The target is a bacterial protein with a TetR-type helix-turn-helix domain, and the binder is a 116-residue nanobody. The site is a mostly helical surface with a short loop at one edge.

Target sequence: MTLLNVAEPKPTRKGQASNAEVFRSAARLMVKKGYGGTSISDIAQAVGMTKAGLYHHIAGKQDLLFQILQHAHDEMERLVIEPAKQMGDPEHRLIEITRRHVRGILDGGLEFTLLYRERHHLDDAQQETIALRTRAYLALVGATLQELAMEGKLRDLDIQIGTIHLLKTISGIADWYPMFSEINEDHLVEQTVNFGLSAVLKR

Starting nanobody: EVQLVESGGGQVETGGSLRLSCQASGSISSIDLMAWFRQRPGKEREFVATINLQTGRTTYGSSVKGRFTISRDNAKSTVYLQMNSLKPEDTAVYYCYAYLLYGSSWGQGTQVTVSS

The two are predicted to dock like this:
Amino acid sequence: MTLLNVAEPKPTRKGQASNAEVFRSAARLMVKKGYGGTSISDIAQAVGMTKAGLYHHIAGKQDLLFQILQHAHDEMERLVIEPAKQMGDPEHRLIEITRRHVRGILDGGLEFTLLYRERHHLDDAQQETIALRTRAYLALVGATLQELAMEGKLRDLDIQIGTIHLLKTISGIADWYPMFSEINEDHLVEQTVNFGLSAVLKR
Amino acid sequence: EVQLVESGGGQVETGGSLRLSCQASGSISSIDLMAWFRQRPGKEREFVATINLQTGRTTYGSSVKGRFTISRDNAKSTVYLQMNSLKPEDTAVYYCYAYLLYGSSWGQGTQVTVSS
Repeated sequence: MTLLNVAEPKPTRKGQASNAEVFRSAARLMVKKGYGGTSISDIAQAVGMTKAGLYHHIAGKQDLLFQILQHAHDEMERLVIEPAKQMGDPEHRLIEITRRHVRGILDGGLEFTLLYRERHHLDDAQQETIALRTRAYLALVGATLQELAMEGKLRDLDIQIGTIHLLKTISGIADWYPMFSEINEDHLVEQTVNFGLSAVLKR
Repeated sequence: EVQLVESGGGQVETGGSLRLSCQASGSISSIDLMAWFRQRPGKEREFVATINLQTGRTTYGSSVKGRFTISRDNAKSTVYLQMNSLKPEDTAVYYCYAYLLYGSSWGQGTQVTVSS
């Protein structure tokens, strides 16, 4: 069973699938079958289009992967990063980063950031673009941990390594959660917050 | 890859004011947080103030809160520490610190001496 249950989107009566619906359907398919295992024909069929119709939305499979990753990062900024920047208390900010990131994986399209593992299919400029966006998020979390350290609230840990572990723990939910569908979503969010904060804060 | 240079230290009487500057150079776009620390005679280096450059939030050590203010200029290359109502206990070498995701950098320090 793949990381995510891929459901066929239902096109609207006007204009069939939107760009967002095309990208989401293709992303689900790529997660399920991998980049190399997903053909343009597979994607067109999943979104209810001809191949010619699909090419009005994308320039090709490589371009599609790049657009999926860009969209996932746009949603990360909207759902997690921008709200976190408004929070002054670093402990509260870390709680909200974690909560919003997990919720975004469950129902906000952030699960598709896992396709970062396919980035070697992108050209060098595309890879650099995605890497800069990933670094920006890592930097926000790392600076939050550094603030906690300066306040005497952080465990004795390497902040760079701690940041990477925390974010991999959160993002990895997209990889395993579909295999355990009986786990309540609100409970998963609370447990992930508790796990992540306990890993980095003194208690 | 980030170099920090402090300035503005010196001697001042109790109750006086002093403004420290820290100018950053090198890979300054990579700096996520800047801070001031100090080392008082015979003591360990201690936290004074920080500014998170991504959020604009500032935090202060309890012994300086209300008397010291950290700020930055709009060019993002310089941070300041405004020190008011200085006490002899504030006598220390003040260090600028920059946090980067993949490292950190310290300045050489500037001496502040507060006389009775």

Both chains are numbered sequentially, with no antibody numbering scheme. Every structure and every effect on binding here is a computer prediction, not a measurement. All swaps are in the binder, and each trial is built on and compared with the best design so far, the current lead.

Binder L33, in CDR1, rests against target Q146 and M150. Is L33I a help, a hindrance or neither?

Result: A large predicted hindrance. The variant has no reliable modelled position on the target, so its contacts cannot explain the loss. Isoleucine branches closer to the backbone than leucine and may fit poorly in this setting.

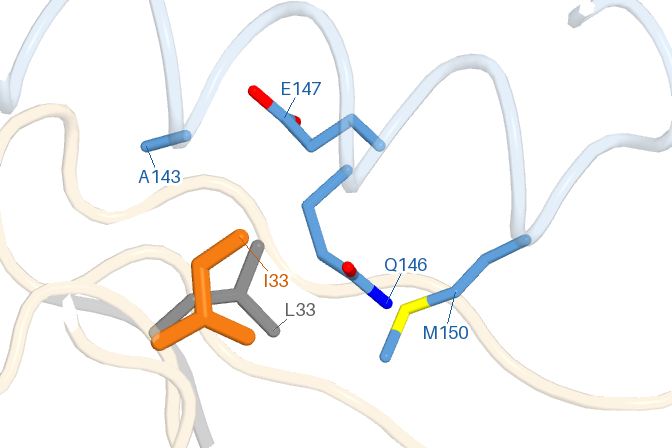
L33I near target Q146 and M150, with the old side chain gray, the new one orange and target residues blue. Throughout, dashed lines are the polar contacts of just the one model drawn; the description keeps to bonds found in a majority of the models.

In CDR3, binder L101 touches target L138 and A139. Is L101F a gain-of-affinity swap?

Result: No, predicted affinity is about the same. The ring also reaches target G142, Q160 and T163, with a backbone hydrogen bond to Q160. However, binder A35 loses target M150 and binder Y99 loses target I159, which may cancel the benefit.

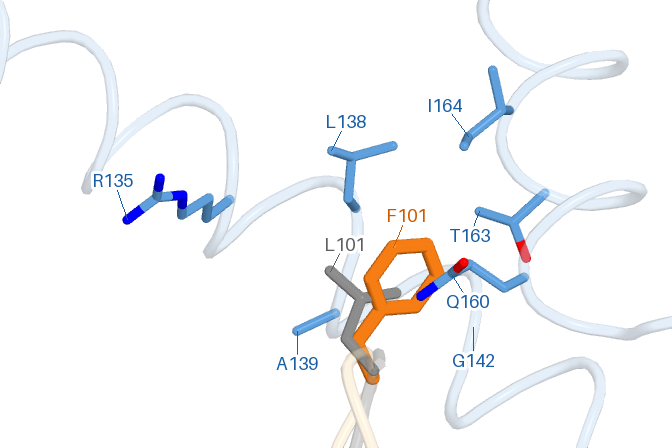
L101F among target L138, A139, Q160 and T163.

Binder T55, in CDR2, leans on target K85. What verdict would you give T55I?

Result: Neutral; predicted binding is flat, and the starting design remains the current lead. Isoleucine keeps the same partner, and a new salt bridge from binder R57 to target E147 brings no evident gain.

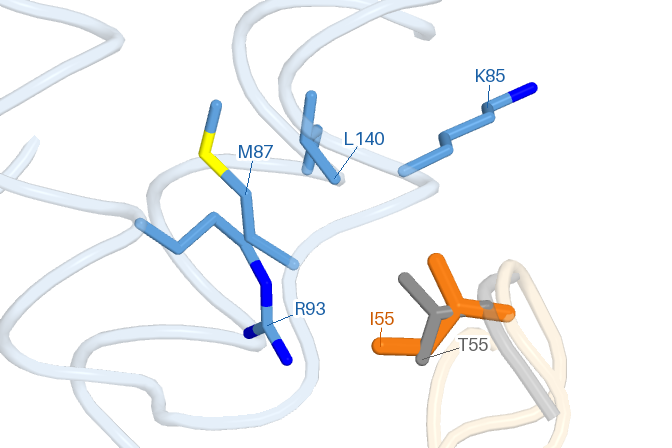
T55I beside target K85 and R93.

Binder Q54 in CDR2 touches target L140, its neighbour T55 meets target K85, and binder Y99 in CDR3 covers target G142, A143, Q146 and I159. Does Q54L/T55I/Y99W make a weaker binder?

Result: Not weaker; it is predicted to be stronger, and becomes the current lead. L54 touches target A139 as well as L140, while I55 keeps its partner. W99 retains the tyrosine's contacts and adds a hydrogen bond to target Q146. More nonpolar surface against this helix plausibly helps, but no single swap can take the credit.

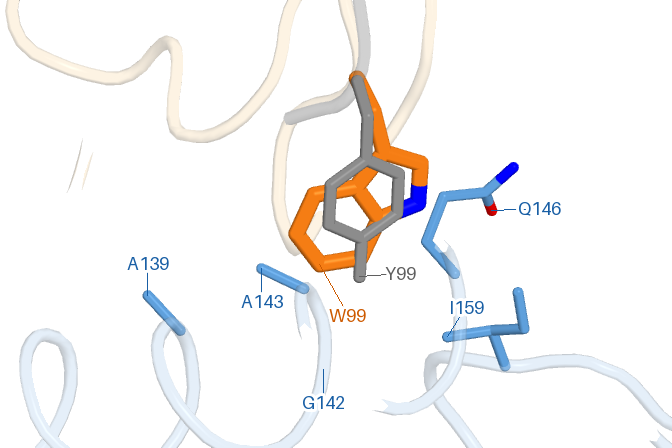
Y99W against target G142, A143, Q146 and I159.

Binder Y97, in CDR3, is among the side chains surrounding target M150. Could Y97K cost the binder some grip?

Result: Yes, the predicted grip loosens sharply. Lysine finds no lasting partner. Binder A35 loses target M150, while binder W99 picks it up and gives up target G142 and A143. A flexible, charged side chain is probably a poor substitute for an aromatic wall beside methionine.

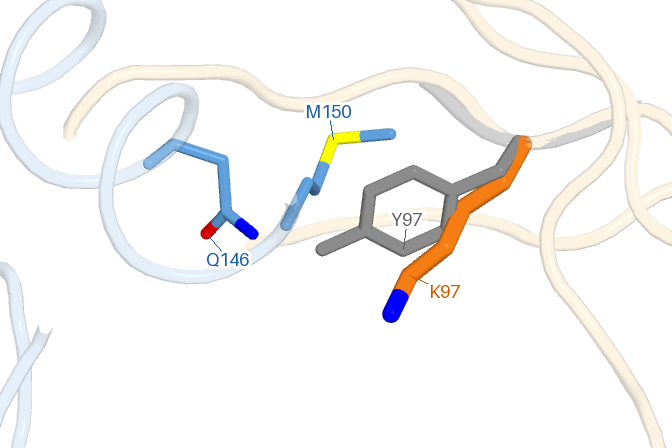
Y97K beside target Q146 and M150.

In CDR2, binder R57 touches target G88 and hydrogen-bonds to the backbone of target Q86. Does R57V help, hinder or do neither?

Result: Neither, really, in the prediction, so arginine stays. Valine keeps the contact with target G88 without the hydrogen bond, suggesting that this bond adds little. Binder L33 also trades target M150 for E147.

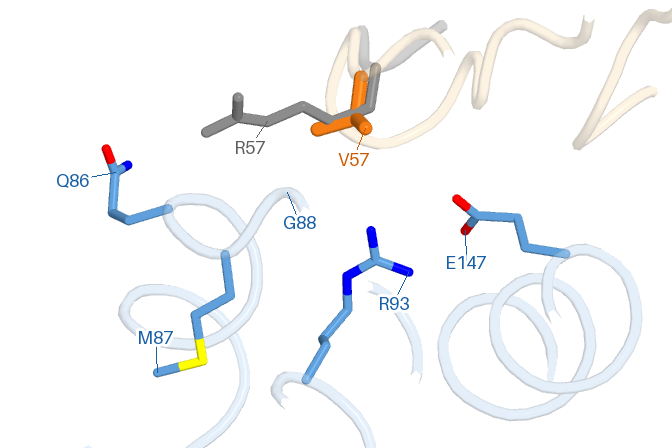
R57V near target Q86, G88 and E147.

Binder S30 in CDR1 grazes target R135. In CDR2, N52 hydrogen-bonds to target E147 and T59 rests on target E151. Does S30T/N52K/T59H raise affinity?

Result: No, predicted affinity falls steeply, and no dependable binding arrangement emerges. Lysine near a glutamate sounds attractive, but it may be too long to replace asparagine's close hydrogen bond. With the swaps made together, the cause remains uncertain.

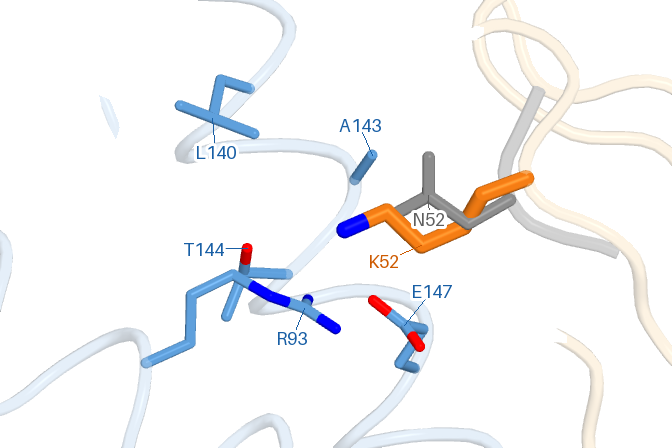
N52K, laid onto the earlier design's pose, near target L140, T144 and E147.

In the current lead, binder L101 contacts target R135 and L138. What is your verdict on L101F here?

Result: Favourable; predicted binding goes up, and F101 joins the current lead. The ring spans target L138, A139, G142, Q160, T163 and I164, apparently filling space that leucine cannot. This swap is neutral in the starting design, so its value seems to depend on the swaps adopted since, perhaps nearby W99.

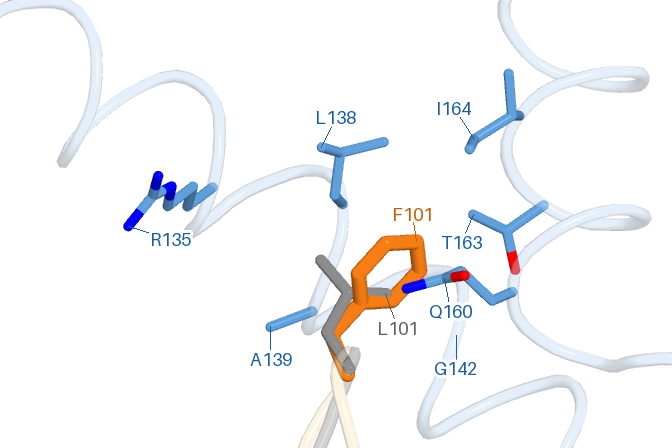
L101F among target L138, Q160, T163 and I164.

Binder F101 occupies that patch, while L54 touches target A139 and L140, and binder Y102 in CDR3 lies against target R135. Does L54W/F101H/Y102Q weaken binding?

Result: Yes, this is a weaker binder by prediction. W54 reaches target K85, R93, L140 and A143, but H101 touches only target A136 and A139, and Q102 merely brushes target Q160. Losing the phenylalanine's packing is a plausible cause, though the other swaps may contribute.

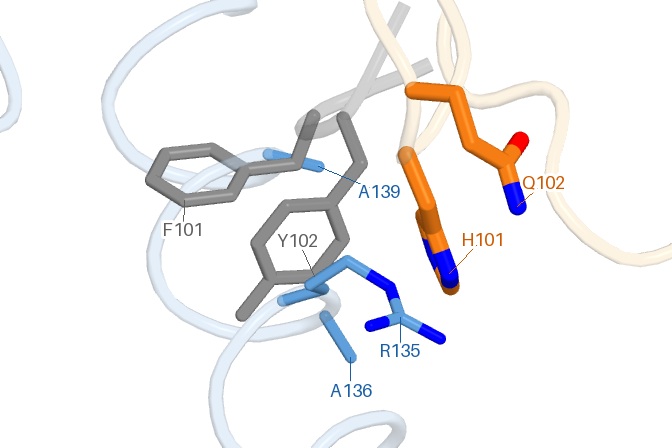
F101H/Y102Q near target R135, A136 and A139, with the old binder laid onto the new pose.

Binder L33 still sits against target Q146 and M150. Could L33I loosen the current lead's grip?

Result: Yes, the modelled grip loosens. Isoleucine keeps both partners and adds target A143, so the contacts alone do not explain the loss. Its shape may simply be less comfortable here.

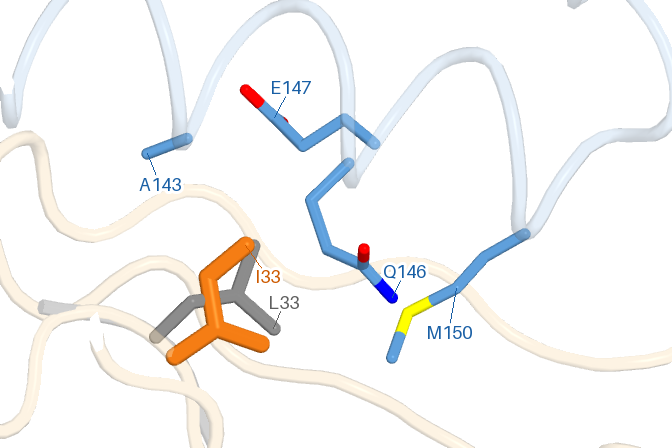
L33I beside target A143, Q146 and M150.

Binder D32, in CDR1, only skims target A139 and A143. Is D32G a help, a hindrance or neither?

Result: Neither; computed binding hardly moves, and the swap is not kept. Glycine makes no persistent contact, which suggests that the aspartate offers little net benefit.

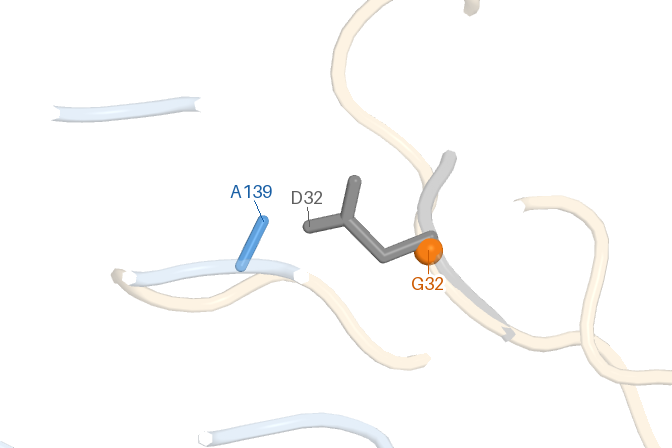
D32G near target A139.

Binder D32 therefore still lies at the fringe of target A139 and A143. Is D32A a gain-of-affinity swap?

Result: Yes, predicted affinity improves, and A32 enters the current lead. Alanine touches those residues just as lightly, and binder F101 loses target G142, so the contacts offer no clear explanation. Perhaps alanine removes a charge from a nonpolar spot without adding glycine's flexibility.

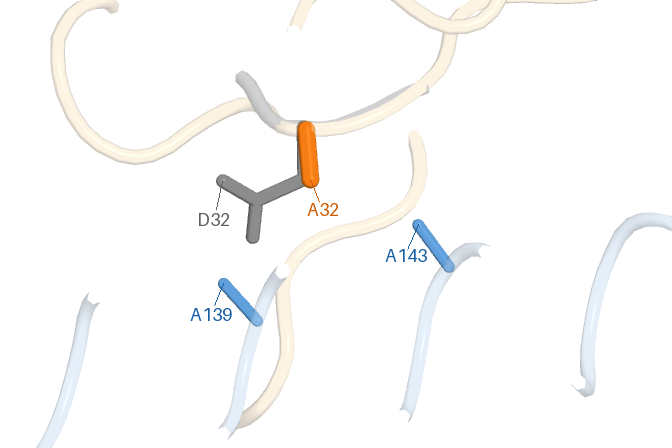
D32A facing target A139 and A143.

Binder F101 now nestles against target L138, Q160, T163 and I164, with a backbone hydrogen bond to Q160. How would you judge F101T?

Result: Unfavourable; predicted binding goes down. Threonine makes only glancing contact with target R135, L138, A139 and Q160. It is probably too short to fill the space the ring occupies.

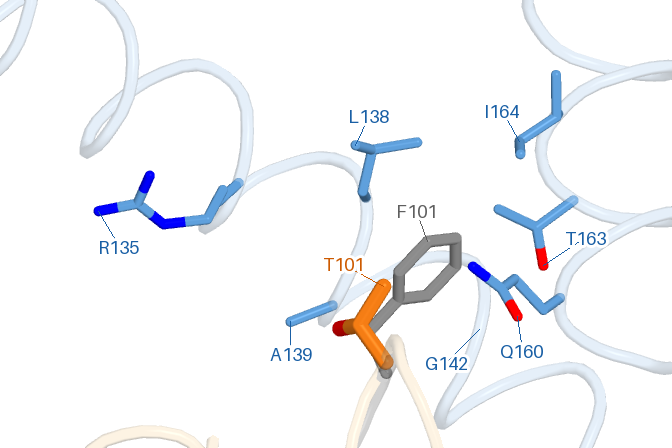
F101T among target L138, Q160, T163 and I164.

Binder L33 meets target Q146 and M150. In CDR3, L100 has no stable partner and Y102 rests on target R135. Does L33I/L100T/Y102L make a weaker binder?

Result: Not weaker, just about equivalent in the prediction, and the current lead stands. I33 touches target A143 and Q146 but not M150, T100 stays unengaged, and L102 grazes target Q160. Since L33I alone hurts earlier designs, the accompanying swaps or neighbouring A32 may compensate.

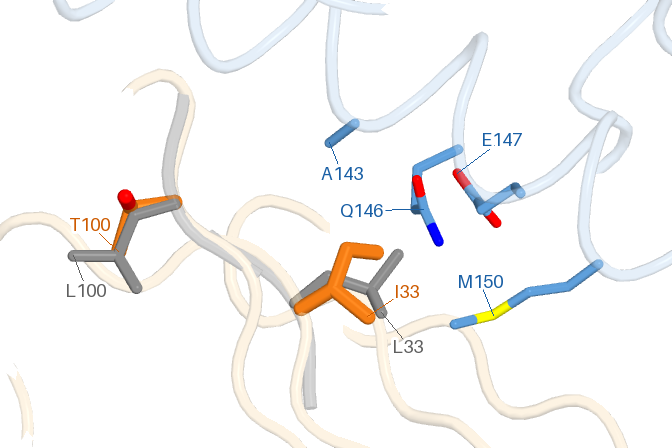
L33I/L100T with target A143, Q146 and M150.

Binder L54 lies on target A139 and L140. Could L54F cost some grip?

Result: Yes, the predicted grip slackens. Phenylalanine keeps those partners and adds target A143, so no lost contact accounts for it. The rigid ring may crowd this spot, which would also fit the decline in the trial containing L54W.

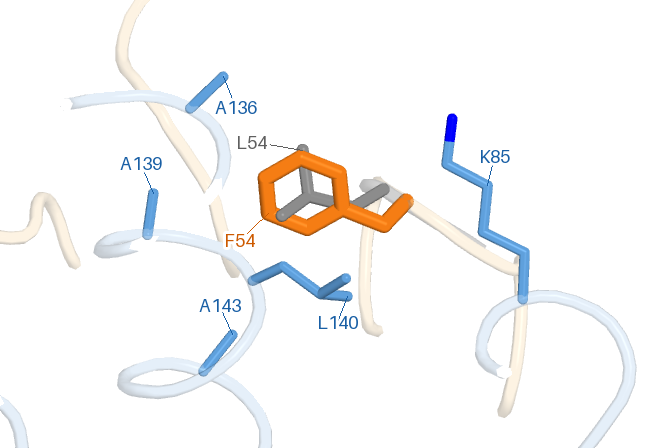
L54F against target A139, L140 and A143.

Binder A32 sits just within reach of target A139 and A143. Does A32H increase affinity?

Result: No, it reduces predicted affinity. Histidine presses against target A139, while binder I55 loses a contact with target R93. A bulky residue this near the helix may nudge the binder out of its preferred seat.

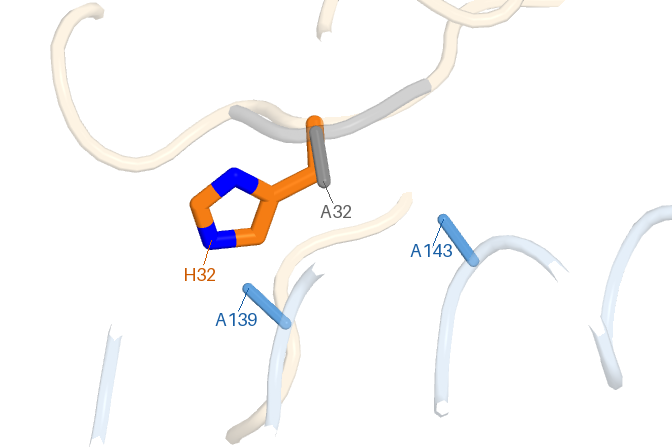
A32H beside target A139 and A143.

Binder S30 in CDR1 and G56 in CDR2 have no consistent partners, while L33 touches target Q146 and M150. What verdict would you give S30E/L33I/G56D?

Result: Neutral; predicted binding is essentially flat, and the swaps are not kept. E30 forms a salt bridge with target R135, I33 exchanges target M150 for A143, and D56 finds no partner. Binder W99 gains a hydrogen bond to target Q146, but binder A35 and T59 lose target M150 and E151, respectively. Gains and losses may balance.

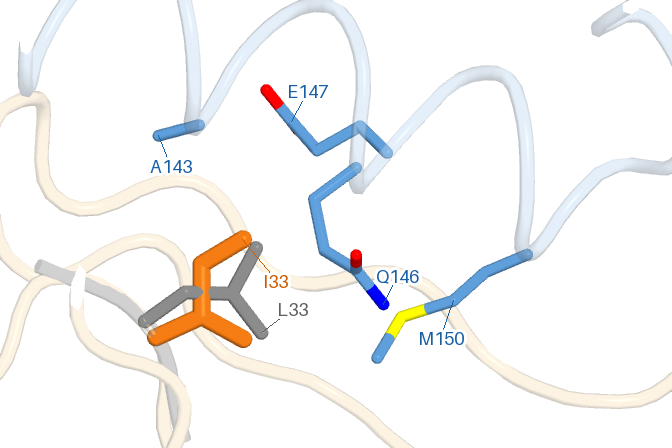
L33I near target A143, Q146, E147 and M150.

The best design overall carries D32A/Q54L/T55I/Y99W/L101F. It is predicted to bind far better than the starting nanobody, with a confidently modelled interface.

Final nanobody: EVQLVESGGGQVETGGSLRLSCQASGSISSIALMAWFRQRPGKEREFVATINLLIGRTTYGSSVKGRFTISRDNAKSTVYLQMNSLKPEDTAVYYCYAWLFYGSSWGQGTQVTVSS

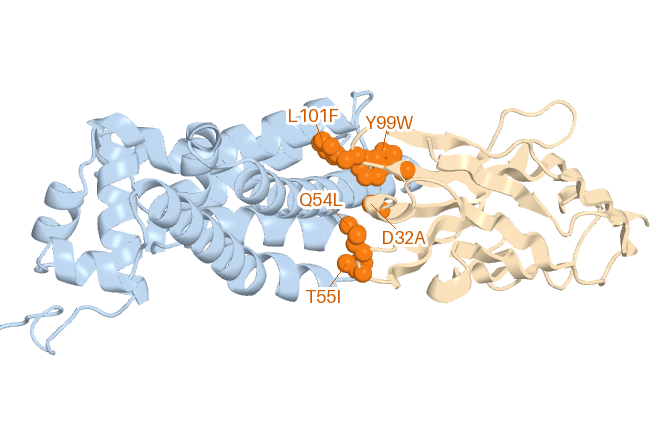
The final complex, with the target pale blue, the binder pale orange and side chains that differ from the start as orange spheres.

So what does this target want? The predictions favour a largely nonpolar cradle for target M150, built from binder L33, A35, T50 and Y97 together with framework F37 and F47. Tyrosine is much preferred to lysine at 97. Leucine is the safer choice at 33, where isoleucine is tolerated only alongside other swaps.

In CDR3, the predictions favour large aromatics: W99 over target G142, A143, Q146 and I159, and F101 against target L138, Q160, T163 and I164. In CDR2, they favour aliphatic side chains, with L54 on target A139 and L140 and I55 against target K85 and R93, although the support for L54, I55 and W99 comes as a group. Binder N52 supplies a hydrogen bond to target E147 that looks worth keeping, and alanine is the best residue tried at binder position 32.

The predictions argue against histidine at 32, aromatic bulk at 54 and a small polar residue at 101. Binder R57 ends up with salt bridges to target E147 and E151, yet valine does about as well there in an earlier design, and trials that add a salt bridge come out level. On this surface, a side chain's fit appears to matter more than how many neighbours it touches.